Substitutions in a nanobody against Arabidopsis MIRO3

Target, from mitochondrial Rho GTPase 3 (MIRO3): RKVVQCFVFGPKNAGKSALLNQFIGRSYDDDSNNNNGSTDEHYAVNMVKEPGVISDTDKTLVLKEVRIKDDGFMLSKEALAACDVAIFIYDSSDEYSWNRAVDMLAEVATIAKDSGYVFPCLMVAAKTDLDPFPVAIQESTRVTQDIGIDAPIPISSKLGDVSNLFRKILTAAEN

Starting nanobody: QLQLVESGGGLVQAGGSLRLSCTASGRTYVMGWFRQGPGKEREFVASISYSGGSTYYADSVKGRFTISRDNAKNTLYLQMNSLKSEDTAVYYCAASRSLYYSQWSDYDSWGKGTRVTVSS

The two are predicted to dock like this:
């Protein structure tokens, strides 16, 4: 598979747009001129090298920001057919952000199950350079264990943290 | 094993109010209320998301019933106002330890129910 479609969910101000902007600051980001013609979708495209492989075969990763309305996603359930991996970003310093991300995960997972789509879901803890909300580590560990997904992947303004996320997305897409 | 215990049912006159409670023995995620009236199949009443930020209601109770939860107490509530004789049923608390909540089969834990009788 040469193109991986990653849908990016999360509450407002959790860091979705910042992640997409960091992603297009890599190699050939001129192809990511995606602000034209879509009021509710934002995406970025770039090449990512597979971890541990010395090869000419890079993968294309598409990050597609999904915006949220009060009454649901601005995304049809048919559009989820293109999803290879879903990530749910939350602000690690904000308990409300965490709670909303869990609610979004439940909604997306239910829509996917009811539609017959299967794709991995990852939690992403953003702004880890700030103080986390009280009990954040305990809460996120317990919830992810209970629902059967990996512990949240931390990211911050450090370049290494973001590169690790993109590699983990590609690994999840391979099953 | 997760246990759910309902309380607050009883006999009430039409137009009256009752508040149902459901205490869970452990952490829960999506929760909901279902009911089964005399001679009827069990039907959805209301559900609430993990955070309590999203709520869903059957059309027959919208505007009259309010679902809420207190995660610190592992407790789910149903405030029932403007009760009608059609609301007479056994009310069941349900919980899902998965994320799914759209179908009856998505709920994997159930209480034994509490009876509500609305007299005319």
């Amino acid at each position: 598979r040469k193109v991986v479609q990653c849908f990016v969910f999360g509450p407002k101000n959790a860091g979705k747009s910042a992640l997409l902007n960091q992603f297009i600051g890599r190699s050939y980001d001129d192809d990511s001129n995606n602000n034209n013609g879509s009021t509710d979708e934002h995406y970025a495209v770039n090449m990512v090298k597979e971890p541990g492989v010395i090869s000419d075969t890079d993968k294309t990763l598409v990050l597609k920001e999904v915006r949220i309305k009060d009454d649901g996603f601005m995304l049809s359930k048919e559009a989820l057919a293109a999803c290879d991996v879903a990530i749910f970003i939350y602000d690690s310093s904000d308990e409300y952000s965490w709670n909303r991300a869990v609610d979004m995960l439940a909604e997306v997972a239910t829509i996917a199950k009811d539609s017959g789509y299967v794709f991995p879901c990852l939690m992403v803890a953003a702004k880890t350079d700030l103080d986390p909300f009280p009990v954040a580590i305990q809460e996120s560990t317990r919830v992810t264990q209970d629902i059967g997904i990996d512990a949240p992947i931390p990211i911050s303004s450090k370049l290494g943290d973001v590169s690790n996320l993109f590699r983990k997305i590609l690994t999840a897409a391979e099953n | 094993q997760l246990q759910l215990v309902e309380s607050g049912g009883g006999l009430v006159q039409a137009g009256g109010s009752l508040r149902l409670s459901c205490t869970a023995s452990g952490r829960t995620y999506v929760m909901g209320w279902f009911r089964q009236g005399p001679g009827k199949e069990r039907e959805f009443v209301a559900s609430i998301s993990y955070s309590g930020g999203s709520t869903y209601y059957a059309d027959s109770v919208k505007g009259r019933f309010t679902i809420s939860r207190d995660n610190a107490k592992n407790t789910l509530y149903l405030q029932m106002n403007s009760l009608k004789s059609e609301d007479t049923a056994v009310y069941y608390c349900a919980a899902s330890r998965s994320l799914y909540y759209s179908q009856w089969s998505d709920y994997d834990s159930w209480g034994k129910g509490t009876r509500v009788t609305v007299s005319s």

The site is helical. The target's nonpolar Val102, Leu105, Ala106, Ala109, Val143 and Ile147 lie among acidic Asp103, Glu107, Asp114, Glu139 and Asp146 and basic Lys113 and Arg142. Numbering is sequential along each chain and follows no antibody scheme. Nothing here is measured: structures and outcomes alike are computed. Each candidate modifies the baseline, the best nanobody so far.

1. Problem: What does p.Ser49His/p.Tyr100His do to the starting nanobody? Solution: It is less likely to bind, by the model, and the baseline stays. Binder Ser49 hydrogen-bonds to target Asp103, while binder Tyr100 rests against target Ala109, Thr110 and Lys113. Histidine may crowd the first site or cover the second poorly, but the candidate cannot be placed reliably.

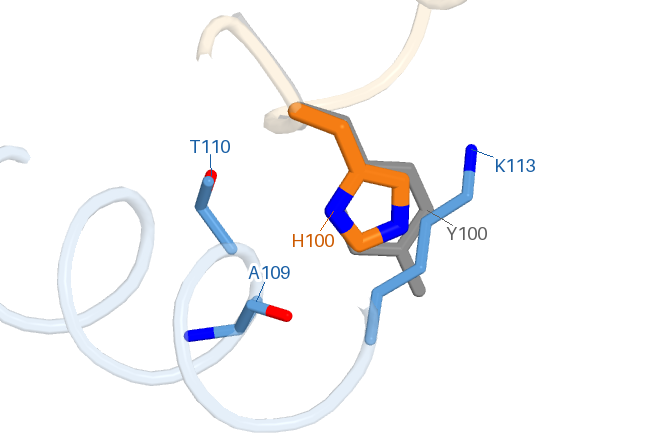
Binder p.Tyr100His, old side chain gray and new orange, with target Ala109, Thr110 and Lys113 in blue. In every panel, a dashed line is a polar contact in that particular model; the text follows the consensus of the predictions, so the two can differ.

2. Problem: How does p.Val30Ala/p.Gln103Lys/p.Ser105Glu fare? Solution: The model rates it more likely to bind, and it becomes the baseline. Binder positions 30 and 105 make no lasting contact, and 103 only grazes target Asp114, before and after. A backbone hydrogen bond forms between binder Gly53 and target Asp103, while one between binder Leu99 and target Thr110 disappears. This exchange does not clearly explain the gain.

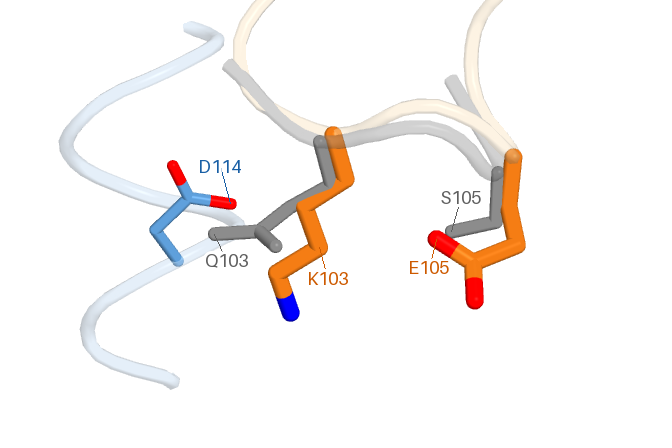
Binder p.Gln103Lys/p.Ser105Glu with target Asp114.

3. Problem: What follows from p.Tyr50Trp/p.Ser51Gln/p.Gly52His/p.Gly53Gln? Solution: Predicted binding becomes far less likely, so the baseline holds. The original loop hydrogen-bonds to target Glu139 through Tyr50 and to target Asp103 through Ser51 and the Gly53 backbone. No dependable complex emerges for the candidate. Enlarging all four residues, including two flexible glycines, plausibly spoils the loop's fit.

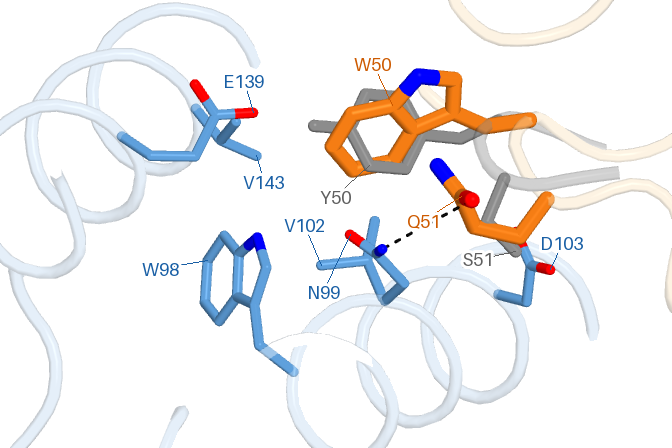
Binder p.Tyr50Trp/p.Ser51Gln with target Val102, Asp103 and Glu139.

4. Problem: Where does p.Arg27Tyr/p.Ser47Arg/p.Lys103Gln/p.Trp104His/p.Glu105Ser lead? Solution: To a new baseline, more likely to bind by the model. Binder Tyr27 still leans on target Arg142, shedding arginine's like-charge proximity to it but also the salt bridge to target Glu139. The other substituted positions make little or no contact, and binder Gly53 loses its backbone bond. No single substitution can take the credit.

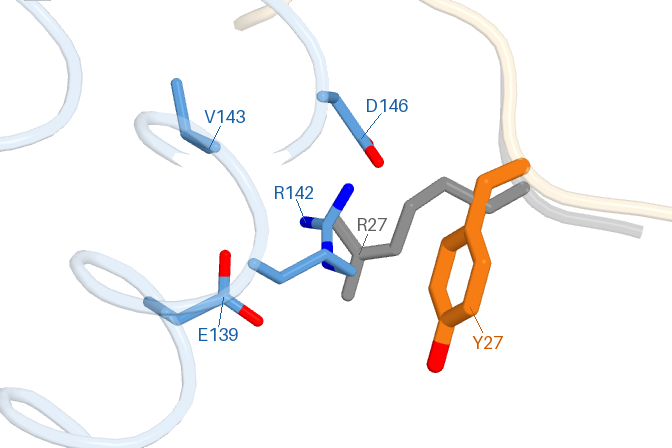
Binder p.Arg27Tyr with target Glu139 and Arg142.

5. Problem: What happens with p.Tyr29Glu/p.Ser51Tyr/p.Ser102Val? Solution: The model finds it far less likely to bind, with no reliable placement, and it is dropped. In the baseline, binder Tyr29, Ser51 and Ser102 hydrogen-bond to target Asp146, Asp103 and Asp114, respectively. Glutamate may repel the first aspartate, and valine lacks a hydroxyl for the last, though the individual effects are unresolved.

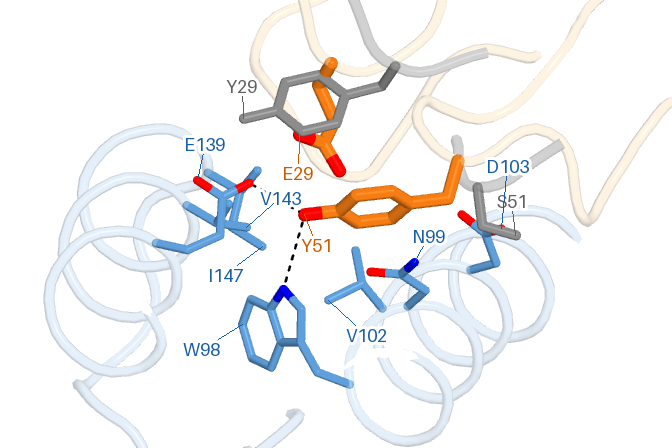
Binder p.Tyr29Glu/p.Ser51Tyr with target Trp98, Asp103, Val143 and Ile147.

6. Problem: How does p.Tyr50Val/p.Ser51Lys/p.Tyr100Thr/p.Asp106Glu compare? Solution: Binding is less likely in the model, and the baseline remains. Binder Val50 loses tyrosine's bond to target Glu139; binder Lys51 pairs with that acid but approaches the target's positive Arg142. Binder Thr100 keeps target Ala109 while losing Thr110 and Lys113, and binder Glu106 preserves the salt bridge to that lysine. Lost aromatic coverage may outweigh the new polar contacts.

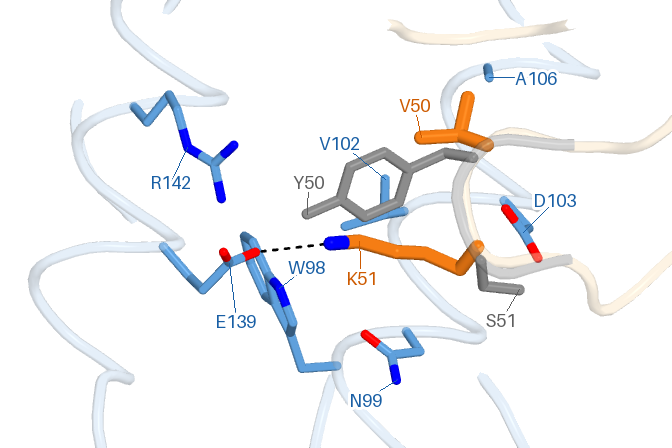
Binder p.Tyr50Val/p.Ser51Lys with target Asp103, Glu139 and Arg142.

7. Problem: What about p.Tyr27Arg/p.Arg97Gln/p.Tyr101Trp? Solution: Slightly less likely to bind by the model, it is set aside. Binder Arg27 regains its salt bridge to target Glu139, and binder Gln97 just brushes target Asp146. Binder Trp101 hydrogen-bonds to target Thr110 but gives up tyrosine's packing against target Ala106 and Glu107, a possible source of the small setback.

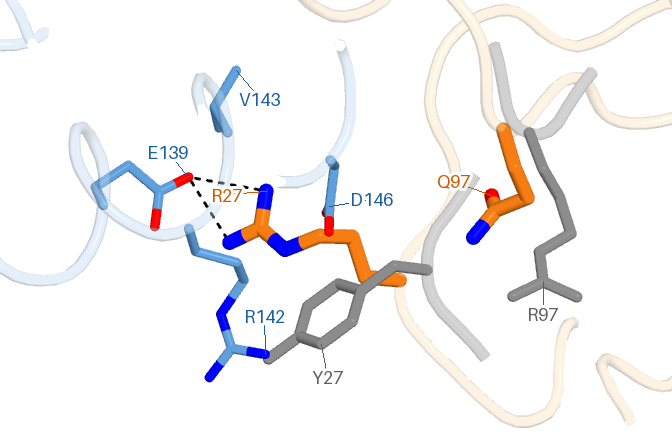
Binder p.Tyr27Arg/p.Arg97Gln with target Glu139, Arg142 and Asp146.

8. Problem: What comes of p.Tyr27Arg/p.Ser49Thr/p.Arg97Thr? Solution: It is about as likely to bind, by the model, and the baseline stands. Binder Arg27 adds salt bridges to target Glu139 and Asp146, though beside the target's Arg142. Binder Thr49 retains serine's hydrogen bond to target Asp103 without its packing, and binder position 97 remains out of steady contact. Gains and losses may cancel.

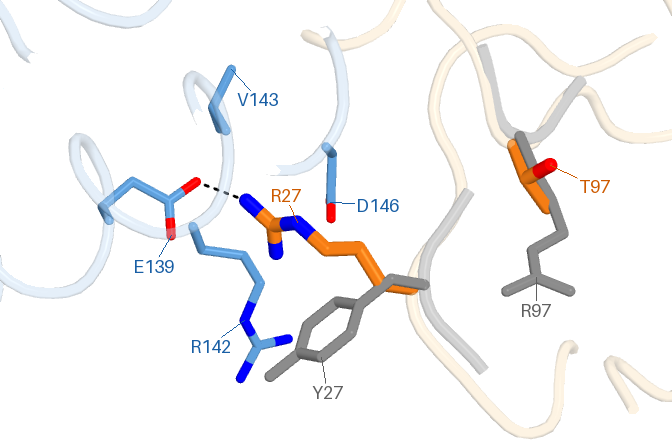
Binder p.Tyr27Arg/p.Arg97Thr with target Glu139, Arg142 and Asp146.

9. Problem: How does p.Tyr27Arg/p.Ser51Tyr/p.Arg97Gln/p.His104Pro fare? Solution: By the model it is more likely to bind, and it is carried forward. Where binder Ser51 meets target Asn99 and Asp103, tyrosine also covers target Trp98 and Val102 and hydrogen-bonds to Trp98 and Glu139. Binder Tyr50 relinquishes target Val102 and Glu139, while the backbones of binder Gly52 and Gly53 bond to target Asp103. The binder's Arg27 recovers its salt bridge, with Gln97 marginal and Pro104 out of contact. Tyrosine's hydroxyl-tipped ring plausibly suits this mixed surface, although its contribution is not isolated.

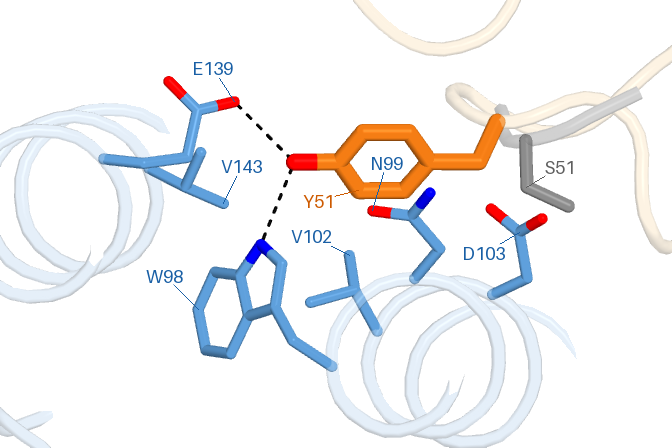
Binder p.Ser51Tyr with target Trp98, Val102, Asp103 and Glu139.

10. Problem: What does p.Gly26Glu/p.Tyr50Phe/p.Tyr51His do? Solution: The modelled likelihood of binding hardly moves, and the baseline stays. Binder Phe50 gains nonpolar contact with target Val102, Ala106, Val143 and Ile147. Binder His51 bonds to target Asn99 instead of Trp98 and Glu139, and binder Glu26 finds no steady partner. A smaller polar ring at 51 seems tolerable in this combination.

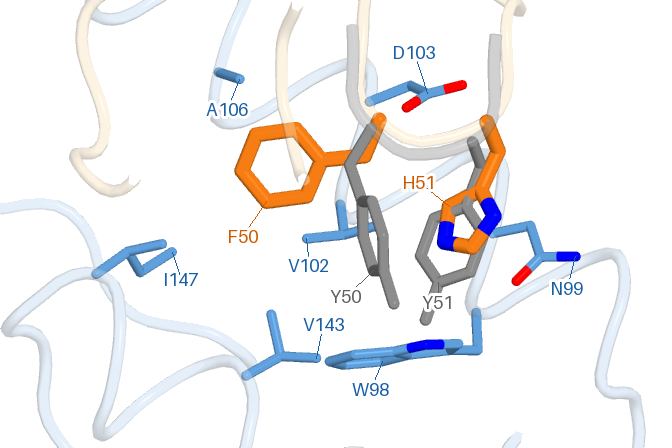
Binder p.Tyr50Phe/p.Tyr51His with target Asn99, Val102, Ala106 and Ile147.

11. Problem: And p.Gly26Glu/p.Tyr50Phe? Solution: Binding is about equally likely in the model, so neither substitution is kept. Binder Glu26 again lacks a partner, and binder Phe50 gains the same nonpolar patch, while binder Tyr29 loses target Val143. The packing may be partly redistributed, with little net benefit.

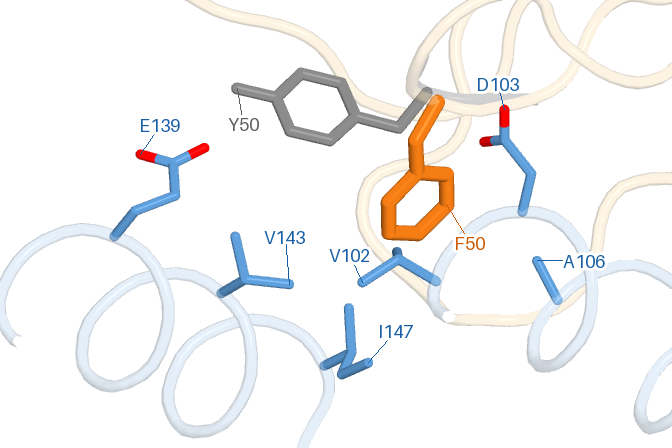
Binder p.Tyr50Phe with target Val102, Ala106, Val143 and Ile147.

12. Problem: What follows from p.Tyr50Phe/p.Tyr51Trp? Solution: This candidate is far less likely to bind, by the model, and is discarded. Binder Phe50 again finds nonpolar partners. Binder Trp51 keeps target Asn99 and Asp103 but loses Trp98, Val102 and Glu139. Since Phe50 is tolerated in candidates 10 and 11, albeit with Glu26, tryptophan's bulk is the likelier cause.

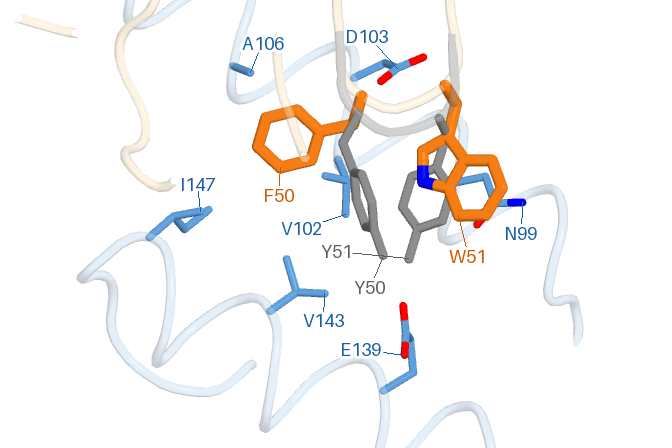
Binder p.Tyr50Phe/p.Tyr51Trp with target Asn99, Val102, Asp103 and Glu139.

13. Problem: What happens with p.Arg27Gln? Solution: The model sees binding as about equally likely, leaving the baseline in place. Glutamine gives up the salt bridge to target Glu139 but replaces a like-charge encounter with target Arg142 by a hydrogen bond. Binder Tyr29 and Tyr50 also bond to that arginine, which may compensate.

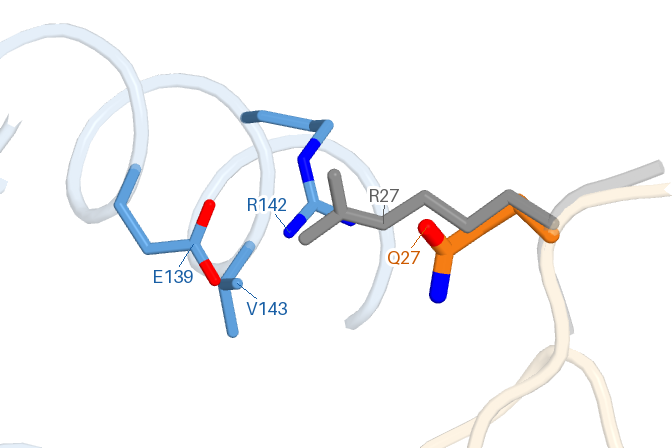
Binder p.Arg27Gln with target Glu139, Arg142 and Val143.

14. Problem: How does p.Tyr50Leu/p.Tyr51His compare? Solution: It comes out slightly less likely to bind in the model and is not adopted. Both positions keep their backbone bonds to target Asp103, but binder His51 again trades bonds to target Trp98 and Glu139 for one to Asn99. Binder Leu50 lacks the packing that phenylalanine supplies in candidate 10, perhaps leaving that loss uncompensated.

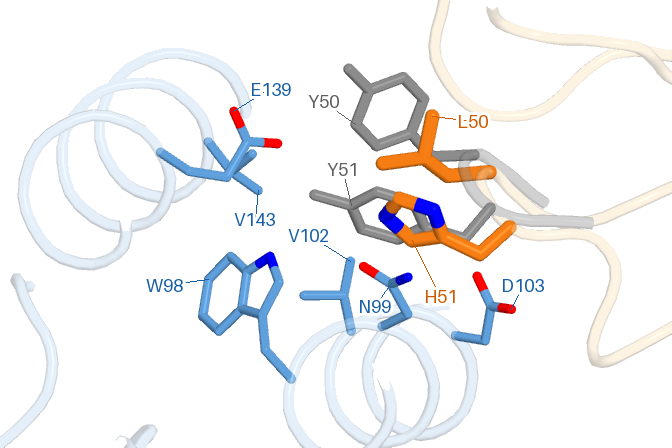
Binder p.Tyr50Leu/p.Tyr51His with target Trp98, Asn99, Asp103 and Glu139.

The best design is candidate 9, which has a confidently predicted interface and is far more likely to bind than the start, by the model. Its net changes are p.Val30Ala/p.Ser47Arg/p.Ser51Tyr/p.Arg97Gln/p.Trp104Pro.

Final nanobody: QLQLVESGGGLVQAGGSLRLSCTASGRTYAMGWFRQGPGKEREFVARISYYGGSTYYADSVKGRFTISRDNAKNTLYLQMNSLKSEDTAVYYCAASQSLYYSQPSDYDSWGKGTRVTVSS

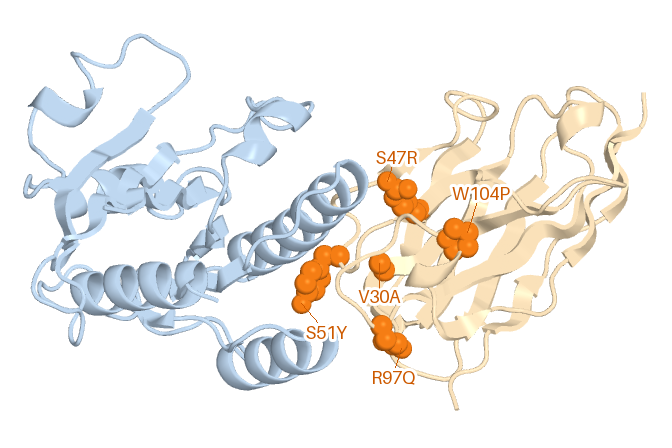
The final complex, target pale blue and binder pale orange, with side chains that differ from the start as orange spheres.

What, then, does this target want? The predictions favor a binder loop that meets target Asp103 with a small hydroxyl side chain at 49 and backbone bonds from 50 to 53, keeping Gly52 and Gly53. They favor tyrosine at binder position 51, reaching target Trp98 and Glu139, with histidine tolerated beside Phe50. Binder position 50 accepts tyrosine or phenylalanine, and 27 arginine or glutamine.

The rest of the favored interface sets binder Tyr29 against target Asp146, and binder Leu99, Tyr100 and Tyr101 along the target helix around Ala106 and Ala109. Binder Ser102 and Asp106 pair with target Asp114 and Lys113, respectively. Judging from combined substitutions, the predictions discourage tryptophan at binder position 51, bulk throughout 50 to 53, an acid at 29, and replacing the tyrosines at 100 and 101.